Side-chain substitutions in a nanobody designed against a tyrosine recombinase domain

The surface covered by this nanobody was mostly helical, with a short piece of loop, and it mixed aliphatic side chains and tyrosines with polar and charged residues. It belonged to a Tyr recombinase domain-containing protein from Actinomycetes. All structures and binding effects described here were predicted by a model, and none should be taken as an experimental result.

Target sequence: MKLRRPKTSGEVDRRSVVNPAQARELLVALTYCGRTRGPMLAAMFACMYFSGLRPAEAAGLREKDCHLPSSGWGLLTLEKTRPQSGKRFTDSGEGFDERGLKHRAEGTTRIVPIPPELVTILRTHLETYGTAKDGRLFRTRTGGVISASAYAKIWKEARTYALTPEQVASPLAARPYDLRHAAVSLWLNAGVHAPEAAERAGHGIDVMLRVYAKCIDGQCEIANQRIEVALVS

Starting nanobody: QWQLVESGGGLVQAGGSLRLSCTASGFTISTYLVGWYRQTAGNEREWVAVIFANGRIIYADSVKGRFTISRDNAKNTVYLQMNSLKPEDTAVYYCAAGRRFGFLGFHWGQGTPVTVSS

Modelled complex:
Amino acid sequence: MKLRRPKTSGEVDRRSVVNPAQARELLVALTYCGRTRGPMLAAMFACMYFSGLRPAEAAGLREKDCHLPSSGWGLLTLEKTRPQSGKRFTDSGEGFDERGLKHRAEGTTRIVPIPPELVTILRTHLETYGTAKDGRLFRTRTGGVISASAYAKIWKEARTYALTPEQVASPLAARPYDLRHAAVSLWLNAGVHAPEAAERAGHGIDVMLRVYAKCIDGQCEIANQRIEVALVS
Amino acid sequence: QWQLVESGGGLVQAGGSLRLSCTASGFTISTYLVGWYRQTAGNEREWVAVIFANGRIIYADSVKGRFTISRDNAKNTVYLQMNSLKPEDTAVYYCAAGRRFGFLGFHWGQGTPVTVSS
């Protein structure tokens, strides 16, 4: 019997993780939620599951961030504004507003490969709904940002449609963020190396190792088999 | 080759009943989400009742308690029993089946008109 330490903060509850079939049923159920808003937001939740985006990242996604080829894998390019470390000493190519010491620095990006299924979903979304004036895919009727409370309410409704009563009462995909947990868990179980998964998810490697420890630790026997094969070649 | 055929529409007096049928050919209806949708002139098509592949059923608030969706897998058919009909239920009713959200790849019937007279 293993003596268990107090549970570390932030570790994924495995009971919250949906499999791909469950995830797809939930995404379909969104088309029946929130009258007209659910169908438009279904692609937003699909981004959380298929590309592991945080809910806020998905809610802010713009058309220019998406590379959506007619076939095959696509990419999401997520730009993050960070303080310019050059401050007042930067050369003429980089500007600081005198009122602000922070400036968007180019080259701080995260590339997220996205599967063909999500590419198709996003292409269909753009054809059907277009974008807000600032290029965002997801918006309120007046063009504003969808609030966390608004999309969480829609997600709760979708759960009541797609899940059994016992599942609704369980932690299973209880929050939109749990779709991202399911995505990262799926990648690790499929053999994506932890540094690569961390880069896709936008985690530090320390966060990846801590939060998803059970996905990583449970692969010892598989690792031994791979080592045996390598030693023979 | 995939086909959905609706039947059972017609003219009925308020308070009356109709039973719509949607028979599938070329695919097994029980492996798809199947729904009934309706459209009035000048309006968008709206969902009425849906049966998921796993058997879960949802109804729009406007028809809950009056309409019943059911599925007969042996006949590859989905039904909509419409009771206590009201004039506002007047519409063209469509059957649709699909597996992906956003209606991508949904198969639609041609529609069956229902008129509820007062």

Residues were numbered sequentially along each chain, without an antibody numbering scheme.

In the starting model, the nanobody's Leu33, Trp47, Val50 and Ile58 gathered around target Tyr32, and its Tyr37 made a hydrogen bond to the same residue. CDR2 reached the region around target Tyr161, while CDR3 set Phe101 against a largely aliphatic patch. This design was the first reference, meaning the best design so far, from which each variant was made and against which it was judged.

Asn54Ser, in CDR2, left predicted affinity about where it was. The asparagine had only grazed target Ala162, and the serine made a similarly faint contact with target Glu25. One small polar residue apparently served as well as another at this edge of the site, and the reference kept Asn54.

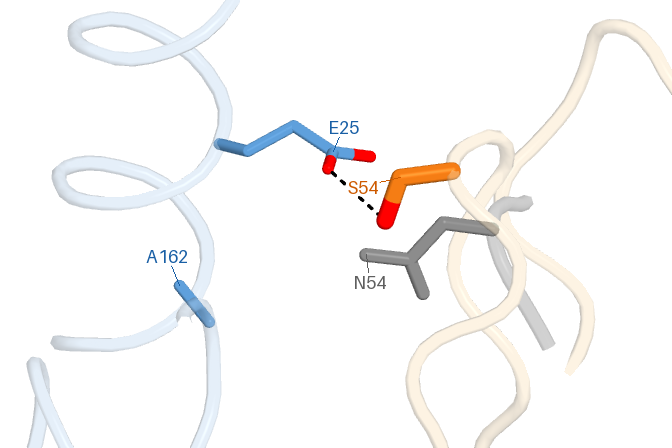
Asn54Ser beside target Glu25 and Ala162, with the old side chain in gray, the new one in orange and target residues in blue. The close-ups each come from a single predicted structure, whose polar contacts are dashed; the text goes by what most predictions agree on, which may be fewer bonds.

With Gly102Phe, in CDR3, predicted affinity fell. The glycine had lightly brushed target Thr31, and the variant could not be placed on the target with confidence. A bulky ring may have been hard to accommodate in the loop as it stood, but no reliable contacts were available to show this. The substitution was set aside.

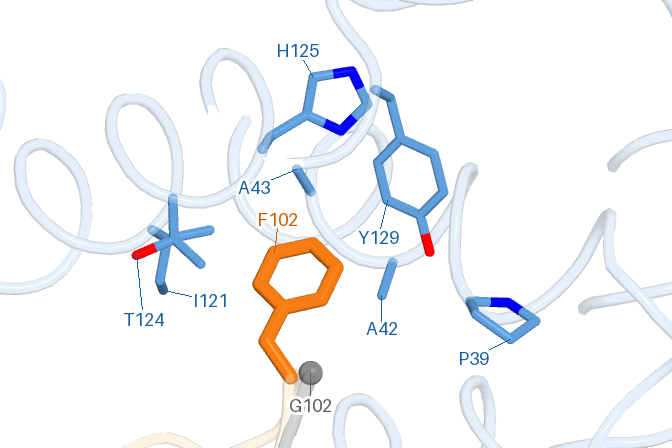
Gly102Phe, shown with target residues including Ala43, Ile121, Thr124, His125 and Tyr129.

The CDR2 variant Phe52Tyr was expected to be a much weaker binder. Phe52 had rested against target Ala29 and Tyr161, whereas the tyrosine variant had no dependable pose. Tyrosine differs only by a hydroxyl, so a plausible cost was putting that polar group into a nonpolar contact without a hydrogen-bond partner.

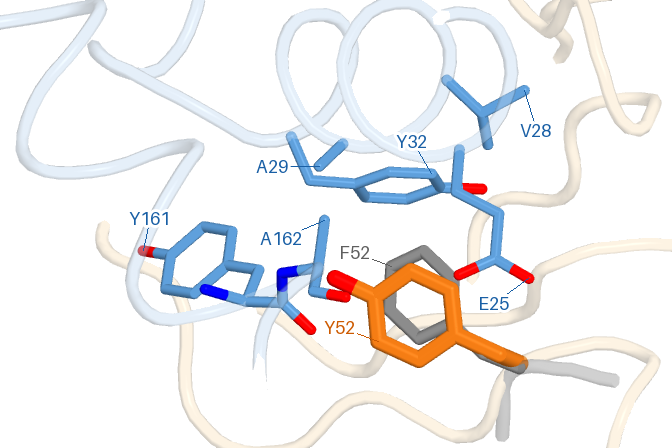
Phe52Tyr among target Val28, Ala29, Tyr32 and Tyr161.

Predicted affinity also fell sharply with Phe52Arg. The ring that had lain on target Ala29 and Tyr161 gave way to a long, charged side chain, and the binding geometry became uncertain. Target Glu25 was nearby, but the prospect of a salt bridge apparently did not make up for the lost hydrophobic packing.

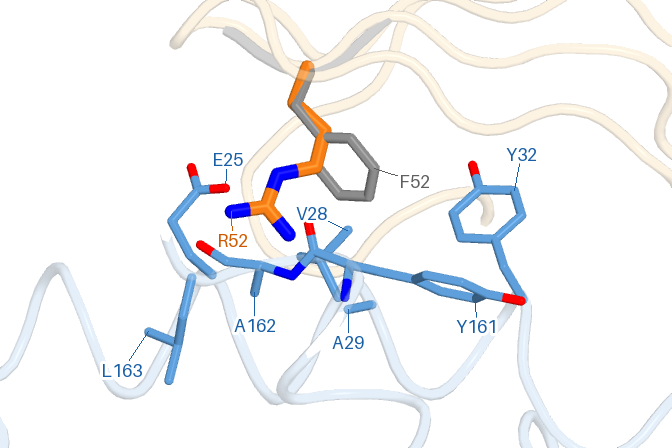
Phe52Arg laid onto the reference pose, with target Glu25, Ala29, Tyr32 and Tyr161.

Arg56Glu, also in CDR2, brought a large fall in predicted affinity. Arg56 had made a hydrogen bond to the backbone of target Thr160, and no trustworthy arrangement emerged for the glutamate. Arginine can donate hydrogen bonds to a backbone carbonyl, while glutamate cannot, and is also shorter and oppositely charged. Any of these differences could have contributed.

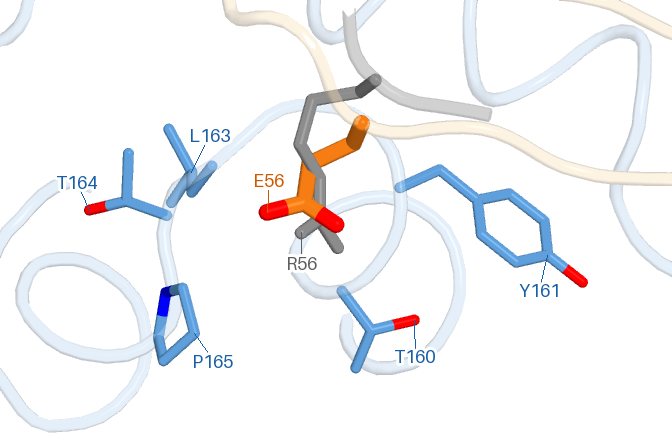
Arg56Glu near target Thr160, Tyr161, Leu163 and Thr164.

A nanobody carrying Phe52Lys was expected to be a far weaker binder. The model offered no reliable replacement for the phenylalanine's contacts with target Ala29 and Tyr161. Lysine has a hydrocarbon stem, but its charged tip is costly to remove from water, which suggested the same difficulty as with arginine.

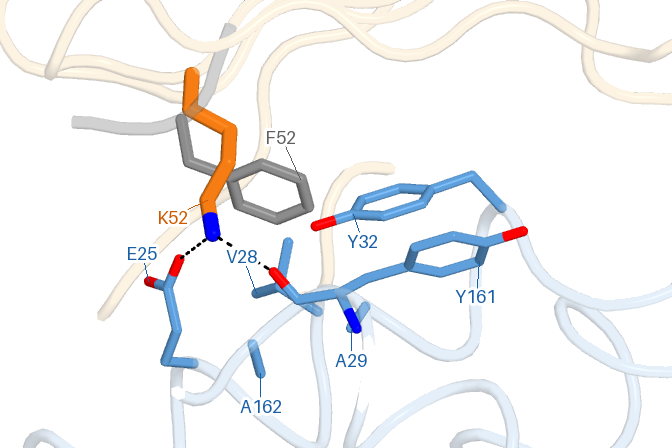
Phe52Lys, drawn with target Glu25, Ala29, Tyr32 and Tyr161.

With Val50Lys, predicted affinity fell steeply. Val50, in CDR2, had been part of the cluster packed around target Tyr32, and the lysine variant found no convincing placement. A long, charged side chain probably fitted poorly where a compact, nonpolar one had met the ring. The starting design remained the reference.

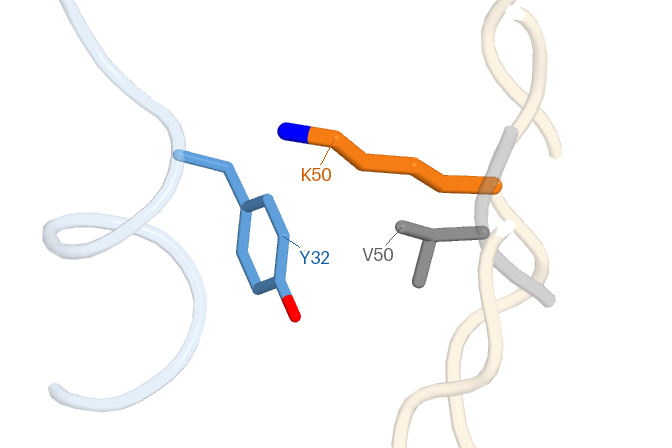
Val50Lys next to target Tyr32.

Phe52Leu left predicted affinity essentially unchanged. In place of the ring's packing on target Ala29 and Tyr161, leucine made glancing contacts with target Val28, Tyr32, Tyr161 and Ala162. Elsewhere, the nanobody's Phe101 lost its packing on target Ala43 and Ala46. The result suggested that a branched hydrophobic residue could stand in for the aromatic ring, but with no clear gain, Phe52 stayed.

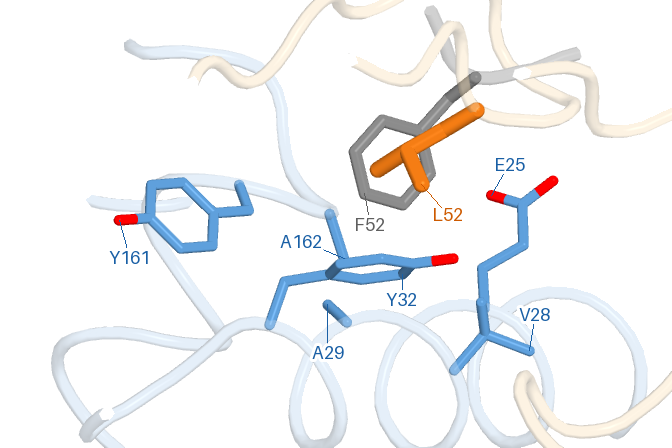
Phe52Leu among target Val28, Ala29, Tyr32, Tyr161 and Ala162.

In CDR3, Phe101Ser was expected to give a weaker binder. Phe101 had packed against target Leu27, Val28, Thr31, Ala42, Ala43, Ala46 and Ile121, and with serine the pose was no longer well defined. A small polar side chain presumably left this hydrophobic patch poorly covered.

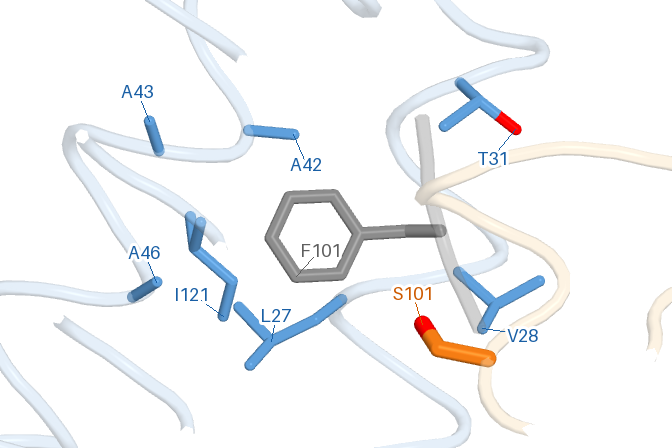
Phe101Ser laid onto the reference pose, with target residues including Leu27, Val28, Ala42 and Ile121.

With Phe101Ile, predicted affinity rose substantially. Isoleucine packed against target Leu27, Ala42 and Ile121, only part of the surface that phenylalanine had touched. A likely reading was that the compact, branched side chain kept the hydrophobic contact while fitting more comfortably among the helices, so that shape mattered more than reach. This variant became the reference.

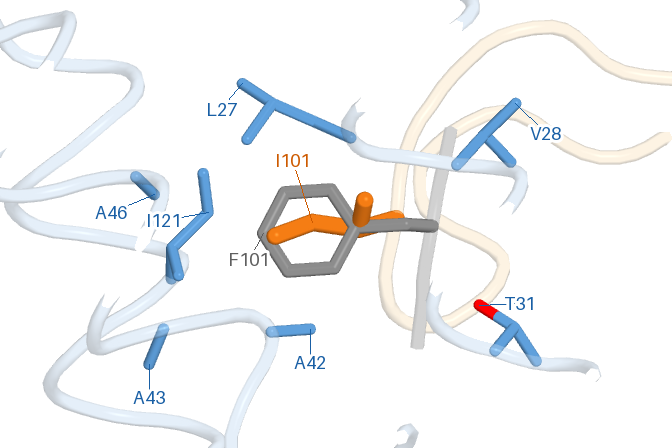
Phe101Ile, shown with target residues including Leu27, Val28, Ala42 and Ile121.

Phe52Asn, made on that reference, was expected to be a much weaker binder. The phenylalanine had still been lying against target Ala29 and Tyr161, and the asparagine variant could not be positioned reliably. Because asparagine is neutral, the result suggested that a short polar group suited this contact poorly even without a charge.

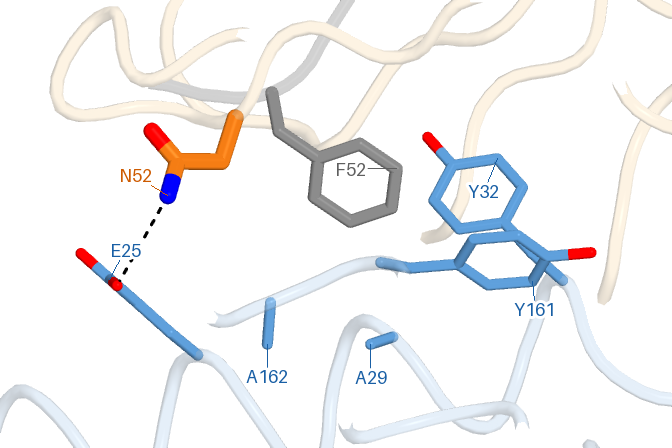
Phe52Asn near target Ala29, Tyr32 and Tyr161.

Ile101Trp produced a steep fall in predicted affinity. Where isoleucine had met target Leu27, Ala42 and Ile121, tryptophan packed only against Ile121. The nanobody's Tyr37 gained packing on target Tyr32, but this did not compensate. The indole was probably too large to settle into the patch, consistent with the advantage of isoleucine over phenylalanine, and Ile101 was retained.

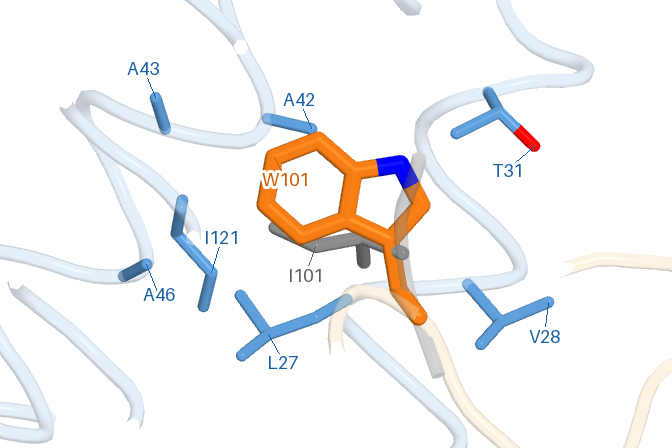
Ile101Trp, drawn with target residues including Leu27, Ala42, Ala46 and Ile121.

When Gly102Phe was made alongside Ile101, predicted affinity rose. Glycine had no consistent contact with the target in this reference, whereas the new ring packed against target Ala43, Ile121, Thr124, His125 and Tyr129, a surface offering both aliphatic and aromatic partners. The same substitution had been unfavorable beside Phe101, so its effect depended on its neighbor. Perhaps the smaller isoleucine left the loop room to present the ring. The design with Ile101 and Phe102 became the reference.

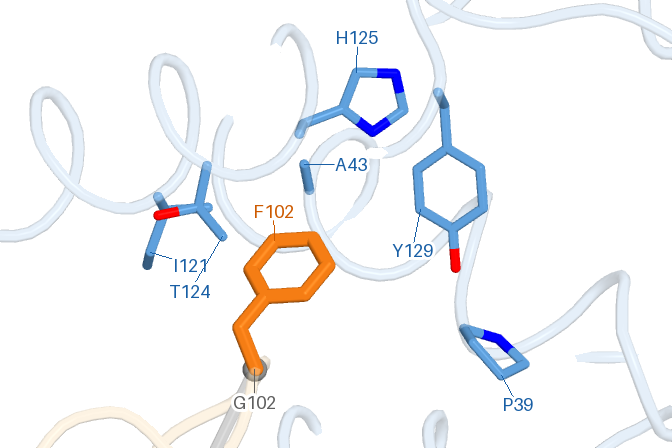
Gly102Phe among target Ala43, Ile121, Thr124, His125 and Tyr129.

Ala53Lys, in CDR2, was expected to make a stronger binder. Alanine had scarcely reached target Glu25, while the longer lysine packed against it. Their opposite charges may have helped, although no salt bridge was seen. The nanobody's Phe52 also gained packing on target Tyr32, while its Arg56 lost the hydrogen bond to the target's Thr160 backbone and its Leu104 lost packing on target Ile121. The benefit may therefore have involved a wider adjustment of the interface. Lys53 was carried into the reference.

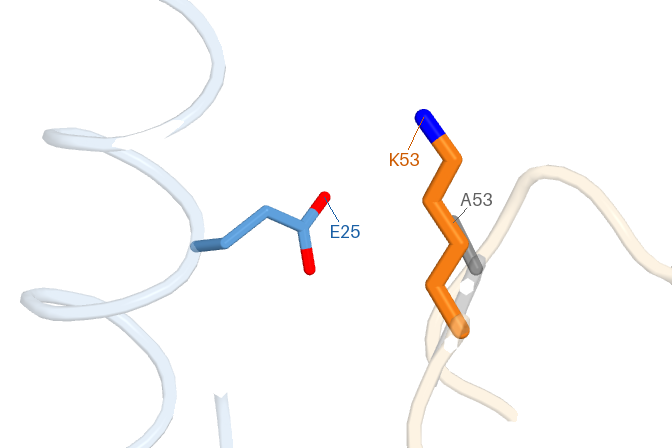
Ala53Lys beside target Glu25.

With Phe52Met, predicted affinity fell. Phenylalanine had been packing against target Ala29, Tyr32 and Tyr161, and methionine kept only the contact with Ala29. In CDR3, Leu104 regained target Ile121, but Phe103 lost its packing on target Thr31. Methionine is nonpolar, yet its flexible, unbranched chain probably filled this space less well than a ring did. Phe52 was kept.

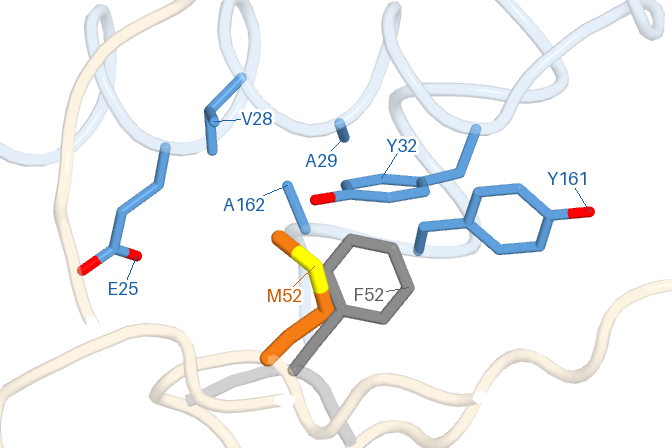
Phe52Met, shown with target Val28, Ala29, Tyr32 and Tyr161.

The best design of the series was Ala53Lys + Phe101Ile + Gly102Phe. It had a confidently modelled interface and was expected to be a much stronger binder than the starting nanobody.

Final nanobody: QWQLVESGGGLVQAGGSLRLSCTASGFTISTYLVGWYRQTAGNEREWVAVIFKNGRIIYADSVKGRFTISRDNAKNTVYLQMNSLKPEDTAVYYCAAGRRIFFLGFHWGQGTPVTVSS

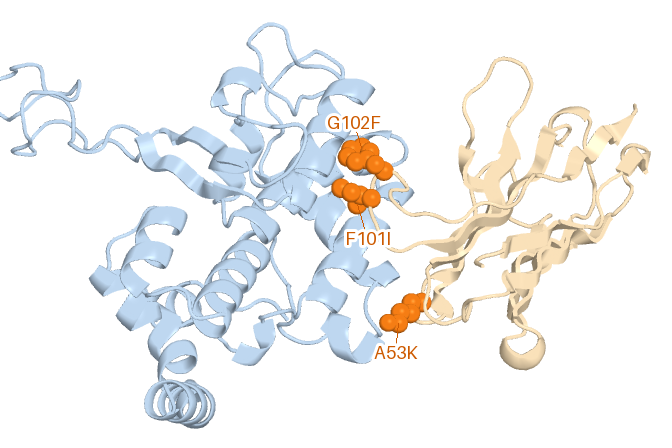
The whole final complex, with the target in pale blue, the nanobody in pale orange and the side chains that differ from the start as orange spheres.

Taken together, the predictions favored a binder that covered the target's tyrosines and its aliphatic patch with well-fitted nonpolar side chains. Around target Tyr32 and Tyr161, the nanobody's Leu33, Trp47, Val50, Phe52 and Ile58 carried the packing, supported by hydrogen bonds from Tyr37 and Asn54. Position 52 suited phenylalanine, with leucine about equal where it was tried. In CDR3, the preference was for a medium-sized, branched hydrophobic residue at 101, facing target Leu27, Val28, Ala42 and Ile121, together with phenylalanine at 102, reaching target His125 and Tyr129. The nanobody's Phe103 and Leu104 added packing on target Thr31 and Thr120, respectively.

Around these contacts, the predictions favored long, positively charged side chains, with Lys53 against target Glu25 and Arg56 against target Tyr161. The nanobody's Arg100 also formed a salt bridge with target Glu117, though that position was never varied. The choices to avoid, by these predictions, were polar or charged groups at 52 and, less severely, methionine there; lysine at 50; glutamate at 56; serine or tryptophan at 101; and phenylalanines at both 101 and 102.